An arginine on a β-strand marks this site on the target, a FecR domain-containing protein from Bauldia. Around it lie threonines, small nonpolar residues and loops, and across from it sits a 70-residue minibinder with two helices. The structures and effects described here are all model predictions, untested by experiment.

Target sequence: MRRDPRLAAVCLGFLLATPVQAATEVGAVTRARGDCVGVSEGTTRSLGAGLPVFLAEEISTGEAARLRITFDDGTVLTLGERARVVIDSFVYQPDDGLEQLLLTATGPFRLATAALVSPAAVINVATPAAVLGVRGTDYWGGPIDGRYGVLVLEGVVTVANDGGEVVLSNPGEGTNLDSFDVAPGAVTNWPADKVLRALDSVSFN

Starting binder: MSEAERIRLEAIKILKEELKKINEEIIRNMEILKDESKSEEEKRKARFRISELTSEREVLGAILFELESM

In silico complex, binder last:
């Protein structure tokens, strides 16, 4: 019985969902362009700079849209067009060594993580084709050249699915993915034009 | 070494120095976020500053990548 990582992440988010409480703020929109929407506790709202974002919120971007979220720990998530993210978990208690950020994402995104404060800290992004584990990173994920791609710019990214695992550890390394059931492609240094196209997909310029 | 290559290497050095300064300022703003004595308004300003600095880092980082790929 194989499960889509999006379904597994949603199930974990569902299992961790608490009774109806005031929504937990976990960060803020710090930049936005175009059509950006959040759904939190059944309420749909337009997103723009200065607005909070909440635990379990589903955030999506339209055509040509861009959205930047700065989480309470300083982690920066940038979404390109036609992207979707769910904030499945956020824990930030650095004095206790507790740090967790779990996201489910589709479409183009870039994540620049805050410095880790604990070896036990967990930062994962579940995508349709793989789960991305990160440590002190700046990296991009999204559709590129008809496939899904992951590109590291700084730090280390583990890309794992049911077919296997690769590690991206040098700036400019990337892998391509076909589905969650097929091992990530060989790690290669992406040509400069491919890197720049990936970064353009999440650029406000 | 050619003059063009010397210029490229000096530009790379300058960009790395500027990126280091940007990263240091980002870290200083992250320290504000960790400081429980700071007000919510101070933390809000820090998050916006991190976002501005991230935009600057993205522009300079792309230029640096292009120069290093030549």
């Amino acid at each position: 019985m194989r499960r889509d990582p999006r379904l597994a992440a949603v199930c974990l988010g569902f299992l961790l969902a608490t009774p109806v409480q005031a929504a937990t703020e976990v960060g803020a929109v710090t930049r936005a362009r175009g059509d950006c929407v959040g759904v939190s506790e059944g309420t749909t709202r337009s997103l723009g700079a200065g607005l909070p974002v909440f635990l379990a919120e589903e955030i999506s971007t339209g055509e040509a849209a861009r959205l930047r979220i700065t989480f309470d720990d300083g982690t920066v998530l940038t979404l390109g067009e036609r992207a979707r993210v769910v904030i499945d978990s956020f824990v930030y208690q650095p004095d206790d060594g507790l740090e967790q950020l779990l996201l489910t994402a589709t479409g183009p995104f870039r994540l620049a993580t805050a410095a880790l404060v604990s070896p036990a800290a967990v930062i994962n992004v579940a995508t349709p084709a793989a789960v991305l584990g990160v440590r002190g990173t700046d990296y991009w994920g999204g559709p590129i050249d008809g496939r899904y791609g992951v590109l590291v710019l700084e730090g280390v990214v583990t890309v794992a699915n049911d077919g296997g695992e690769v590690v991206l550890s040098n700036p400019g390394e990337g892998t391509n993915l076909d589905s969650f059931d097929v091992a990530p492609g060989a790690v290669t240094n992406w040509p400069a034009d491919k890197v720049l196209r990936a970064l353009d997909s999440v650029s406000f310029n | 070494m050619s003059e063009a290559e010397r210029i490229r290497l000096e530009a790379i050095k300058i960009l790395k120095e500027e990126l280091k300064k940007i990263n240091e300022e980002i870290i200083r703003n992250m320290e504000i976020l960790k400081d429980e004595s700071k007000s919510e308004e101070e933390k809000r300003k820090a998050r916006f500053r991190i976002s501005e600095l991230t935009s600057e880092r993205e522009v300079l980082g792309a230029i640096l990548f292009e120069l290093e790929s030549m």

Each round mutates the baseline, the best binder so far, and is judged against it.

What is your verdict on Glu36→Lys: a help, a hindrance, or neither for binding? A predicted help. In the binder's loop, Glu36 has no lasting contact with the target, whereas lysine just reaches target Asp95. Replacing a negative charge with a positive one probably suits this acidic neighbour. Lys36 joins the baseline.

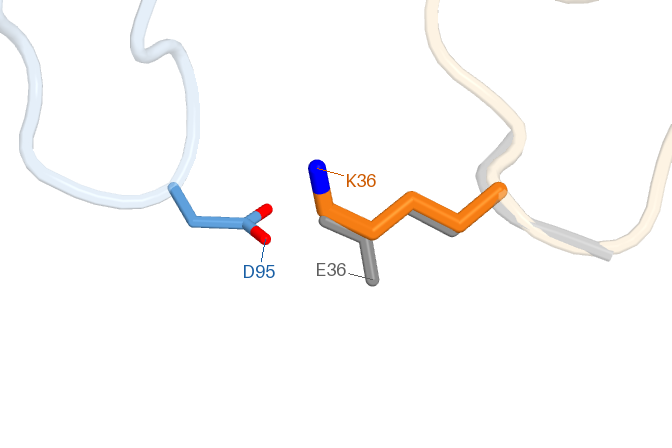
Glu36→Lys beside target Asp95, with the old side chain gray, the new one orange and target residues blue. In every panel, a dashed line is a polar contact in that particular model; some don't hold up in repeat predictions, and the text doesn't count them.

Does the Lys34→Trp variant hold the target more tightly? Seemingly not; its predicted grip loosens sharply. Lys34, on the binder's first helix, rests against target Leu116, but with tryptophan no reliable binding arrangement emerges. The rigid rings may not fit where a flexible chain does.

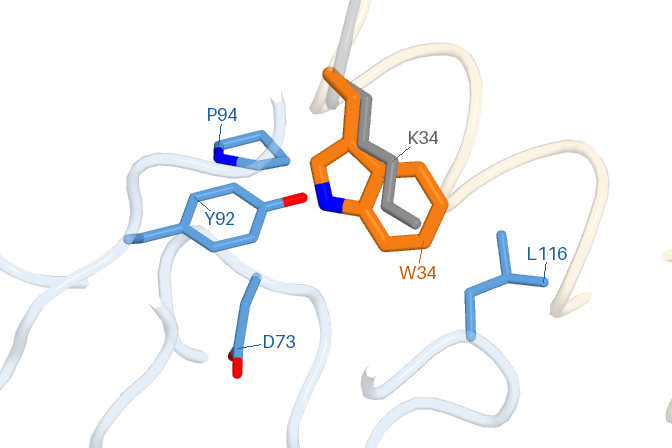
Lys34→Trp overlaid on the baseline pose, near target Tyr92, Pro94 and Leu116.

Is Phe48→His a gain-of-affinity mutation? No, computed affinity falls steeply. Phe48, on the binder's second helix, covers target Thr30, Ala49 and Gly50, and the histidine variant cannot be placed with confidence. A smaller, more polar ring is probably a poorer cover for this patch.

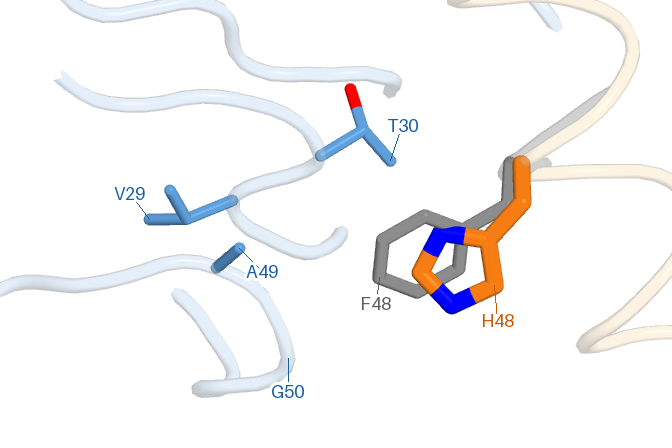
Phe48→His overlaid on the baseline pose, near target Thr30, Ala49 and Gly50.

Would you call Thr54→Glu a help, a hindrance, or neither? A large hindrance, the model predicts. Thr54, midway along the binder's second helix, only grazes target Arg68 and Val76, yet the variant finds no convincing fit. Despite the nearby arginine, there may be too little room for a longer, charged side chain beside the valine.

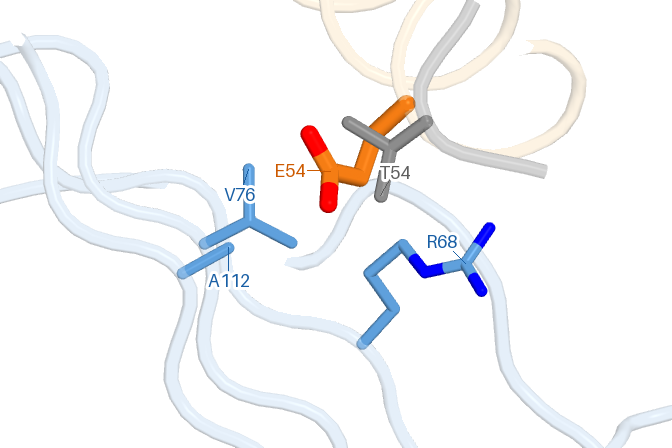
Thr54→Glu with target Arg68, Val76 and Ala112.

Does Ile50→Leu/Ser51→Tyr tighten the binder's hold? Seemingly not; the modelled hold is far weaker. On the second helix, Ile50 brushes target Thr70, Gly74 and Val76, while binder Ser51 hydrogen-bonds to target Thr30 and shares a backbone hydrogen bond with Arg68. The variant has no dependable placement. Tyrosine crowding the serine's niche is plausible, but this round cannot separate the mutations.

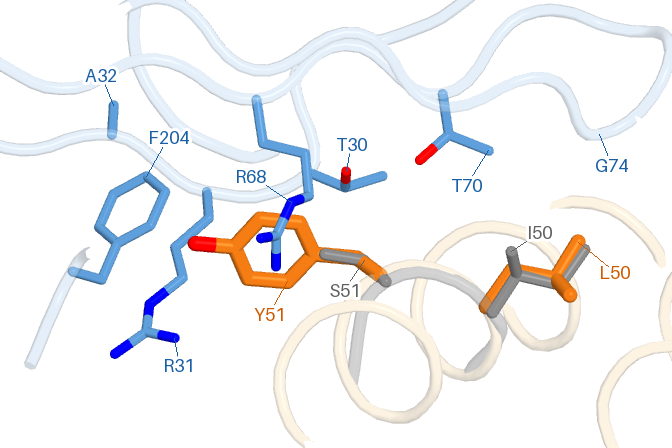
Ile50→Leu/Ser51→Tyr overlaid on the baseline pose, near target Thr30, Arg68 and Thr70.

Does Ser55→Phe raise affinity? No, it greatly reduces predicted affinity. Ser55, on the binder's second helix, hydrogen-bonds to target Arg31 and Arg68. Phenylalanine has no hydroxyl to offer them and adds bulk, which may be why the binder's position becomes uncertain.

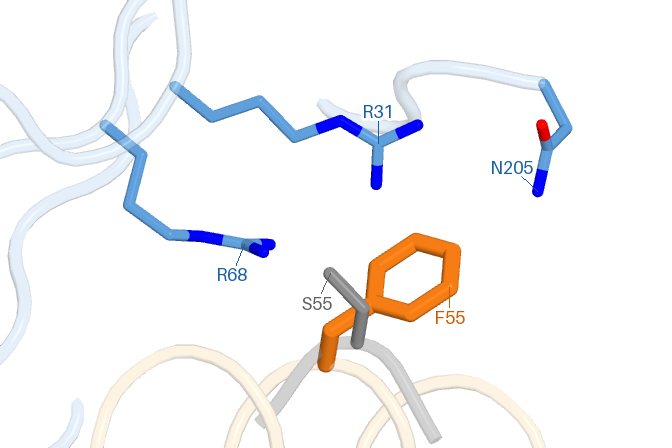
Ser55→Phe with target Arg31, Arg68 and Asn205.

How would you judge Ser55→Trp: help, hindrance, or neither? A severe hindrance to predicted binding. The serine's bonds to target Arg31 and Arg68 give way to no credible complex. Tryptophan can donate a hydrogen bond, but arginines need an acceptor, so both aromatic replacements suggest a preference for a small, oxygen-bearing side chain.

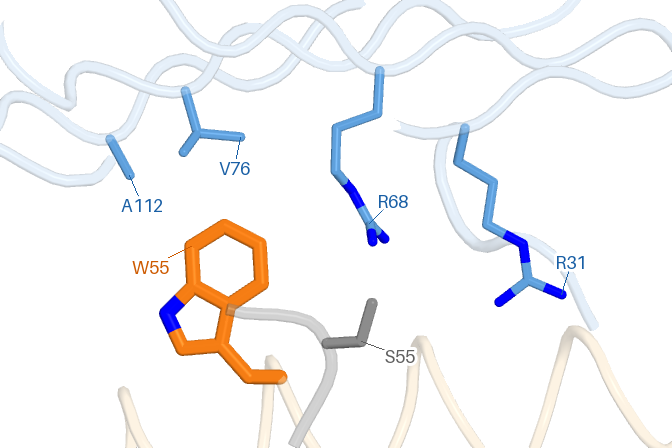
Ser55→Trp with target Arg31, Arg68, Val76 and Ala112.

Does the Lys34→Leu variant cling more firmly? Apparently not; its computed grip is much looser. Lysine lies against target Leu116, and although leucine looks like a natural partner, the variant lacks a trustworthy pose. Bulk alone cannot explain both this and tryptophan, so lysine's charge or flexible reach may matter.

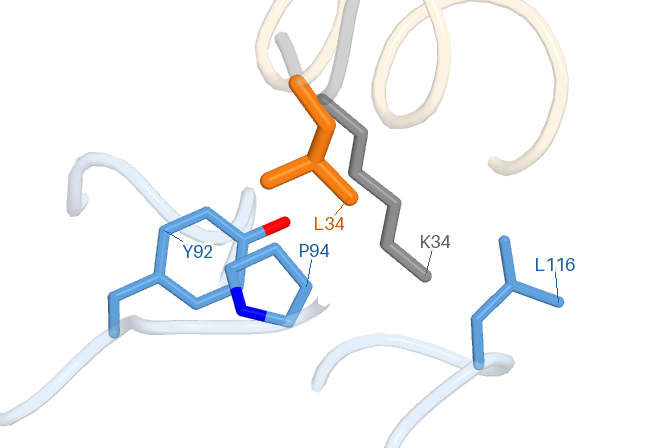
Lys34→Leu overlaid on the baseline pose, near target Tyr92, Pro94 and Leu116.

Is there affinity to gain from Phe65→Arg? No, a large loss is predicted. Late in the binder's second helix, Phe65 sits against Ala192 and Val195 on a target helix. Arginine leaves the complex poorly defined, probably because this nonpolar surface cannot compensate for burying a charge.

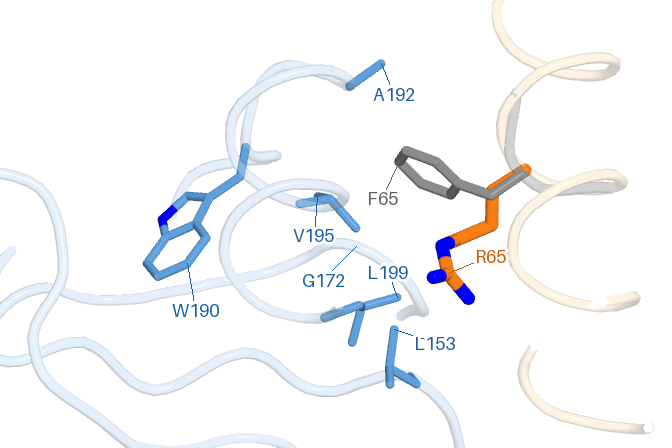
Phe65→Arg overlaid on the baseline pose, near target Ala192 and Val195.

Is Glu58→Ser a help, a hindrance, or neither? A major hindrance in the model. Glu58, on the binder's second helix, forms a salt bridge with target Arg68 and leans on Arg110. Serine is short and neutral, and losing that charge pairing probably explains why no clear binding mode remains.

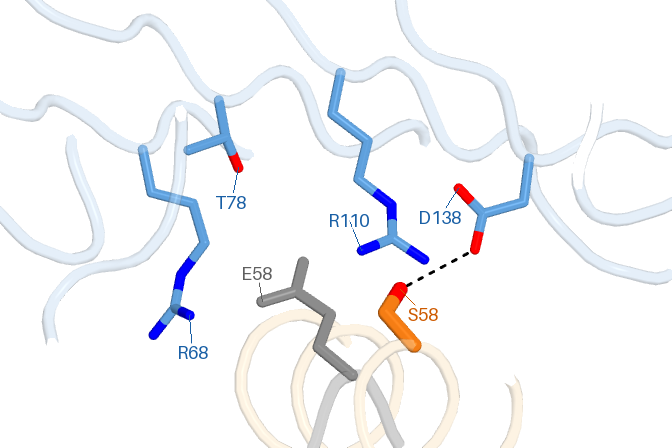
Glu58→Ser with target Arg68, Thr78 and Arg110.

Does the Ser69→Gln variant hold on more tightly? Seemingly not; its predicted grip stays similar. Near the binder's C-terminus, either side chain merely skims target Ala192. Elsewhere, binder Ile27 loses contact with target Ala115, at no evident net cost. The baseline keeps serine.

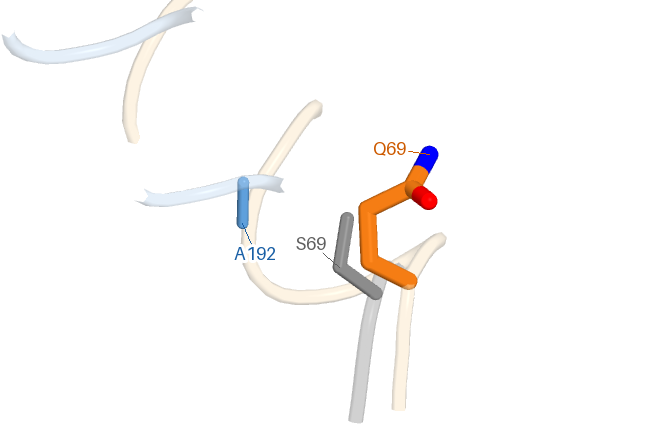
Ser69→Gln with target Ala192.

Is Met30→Glu a gain-of-affinity mutation? Yes, predicted affinity improves. Met30, on the binder's first helix, touches target Gly74 and Ala114. Glutamate instead lies along target Ala114, Ala115 and Leu116, hydrogen-bonding to the backbone of the latter two. Although this loop's side chains are nonpolar, its backbone NH groups apparently suit a carboxylate. Glu30 is carried forward.

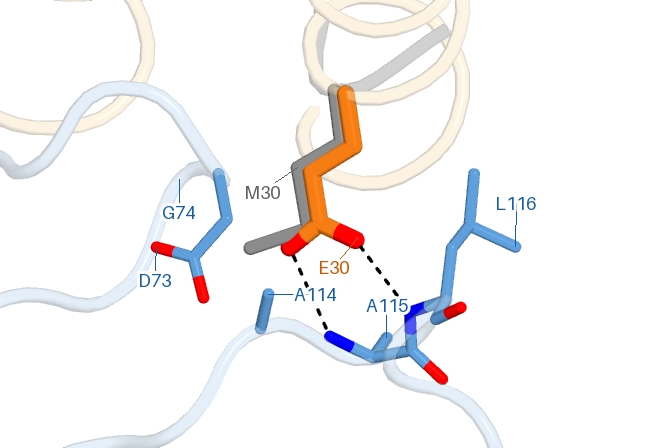
Met30→Glu with target Gly74, Ala114, Ala115 and Leu116.

What do you make of Glu58→Arg: help, hindrance, or neither? A large predicted hindrance. Glutamate pairs with target Arg68 and contacts Arg110, whereas the arginine variant cannot be positioned reliably. Reversing the charge probably turns attraction into repulsion.

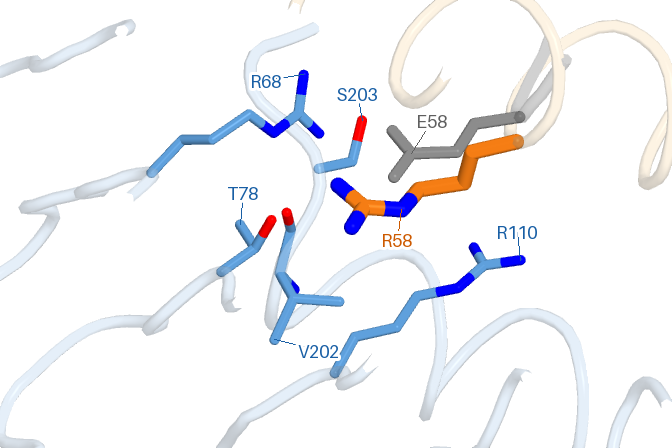
Glu58→Arg overlaid on the baseline pose, near target Arg68 and Arg110.

Does Arg47→Leu/Glu66→Val give a tighter grip? Seemingly yes, by the model's reckoning. At opposite ends of the binder's second helix, Leu47 keeps arginine's contact with target Thr70 but gives up its salt bridge to Asp72, while Val66 replaces glutamate against target Leu196. Elsewhere, binder Leu33 meets target Asp73, binder Arg44 hydrogen-bonds to the backbone of target Gly50, and binder Phe48 leaves target Ala49 and Gly50. Nonpolar side chains may suit these packing roles better, though neither mutation can be credited alone. Both enter the baseline.

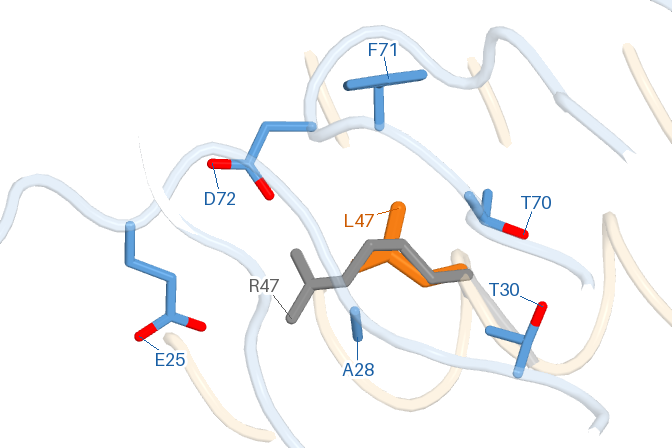
Arg47→Leu with target Thr70 and Asp72.

Does Glu58→Pro improve affinity? No, expected affinity drops heavily. Proline still contacts target Arg110 and adds Leu199, but the salt bridge to Arg68 is gone. Among other shifts, binder Thr54 gains a backbone hydrogen bond with target Arg110, and binder Ser55 loses its bond to target Arg31. Proline may strain the helix, but the missing negative charge is what it shares with serine and arginine here.

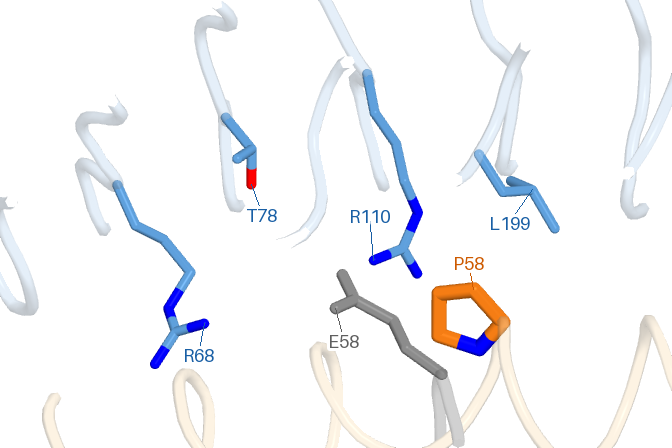
Glu58→Pro with target Arg68, Arg110 and Leu199.

Would Lys34→Phe help binding, hinder it, or do neither? It is predicted to hinder it greatly. Lysine now nestles against target Pro94 and Leu116, while phenylalanine yields no well-defined complex. As with tryptophan and leucine, losing a flexible, positive side chain near the target's acidic loops may be responsible, though the contacts do not settle it.

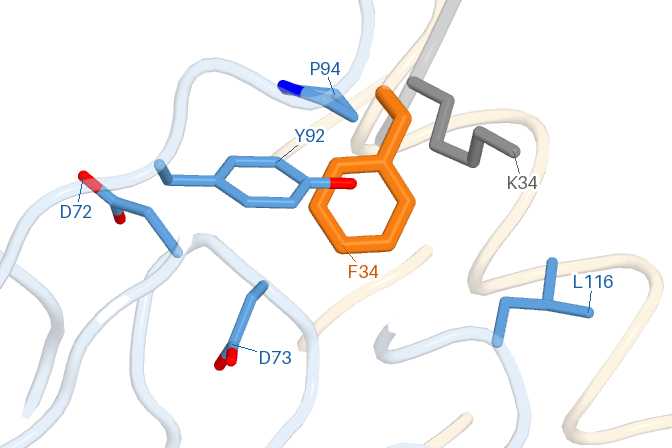
Lys34→Phe overlaid on the baseline pose, near target Asp73, Pro94 and Leu116.

Does the Asn23→Arg variant grip the target more tightly? Seemingly yes; modelled binding improves. On the binder's first helix, Asn23 makes no consistent contact, and arginine only lightly reaches target Ala115 and Glu154. Elsewhere, binder Phe48 regains target Gly50, binder Ser51 adds a hydrogen bond to target Arg68, and binder Phe65 meets target Gly172. Attraction to the glutamate or better overall seating may explain the gain. Arg23 is kept.

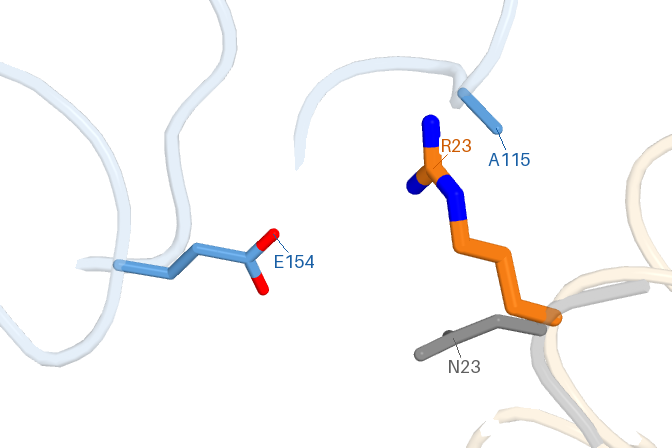
Asn23→Arg with target Ala115 and Glu154.

The best design overall carries Asn23→Arg/Met30→Glu/Glu36→Lys/Arg47→Leu/Glu66→Val. It is predicted to bind far better than the start, with a confidently modelled interface in which binder Lys36 forms a salt bridge with target Asp95.

Final binder: MSEAERIRLEAIKILKEELKKIREEIIRNEEILKDKSKSEEEKRKALFRISELTSEREVLGAILFVLESM

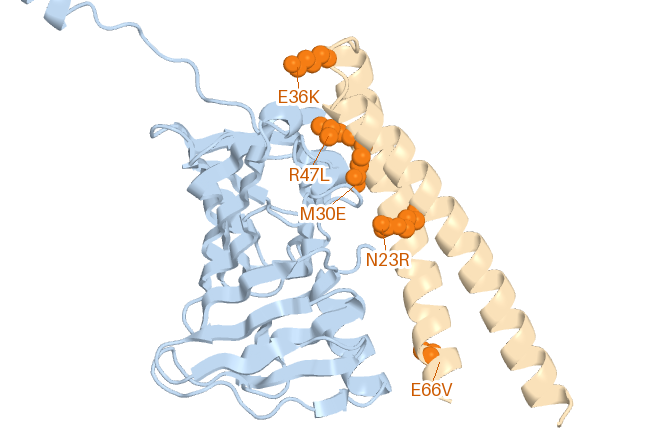
The final complex, with the target pale blue, the binder pale orange and side chains that differ from the start as orange spheres.

The predictions favor a binder that meets the target's arginines with oxygen atoms: a glutamate at binder position 58 for target Arg68, and small hydroxyl side chains at 51 and 55 for target Thr30, Arg31 and Arg68, with a compact threonine at binder position 54. Nonpolar packing flanks this polar centre, with binder Phe48 on target Thr30 and Gly50, and binder Phe65 on target Ala192 and Val195. The binder's Leu47 and Val66 are favored as a pair.

Along the binder's first helix and loop, the predictions favor a carboxylate at 30 for the target's loop backbone, lysine at 34, and positive charges at 23 and 36 near target Glu154 and Asp95. They argue against large rings at binder position 55, hydrophobic replacements at 34, histidine at 48, glutamate at 54, arginine at 65, and giving up the negative charge at 58.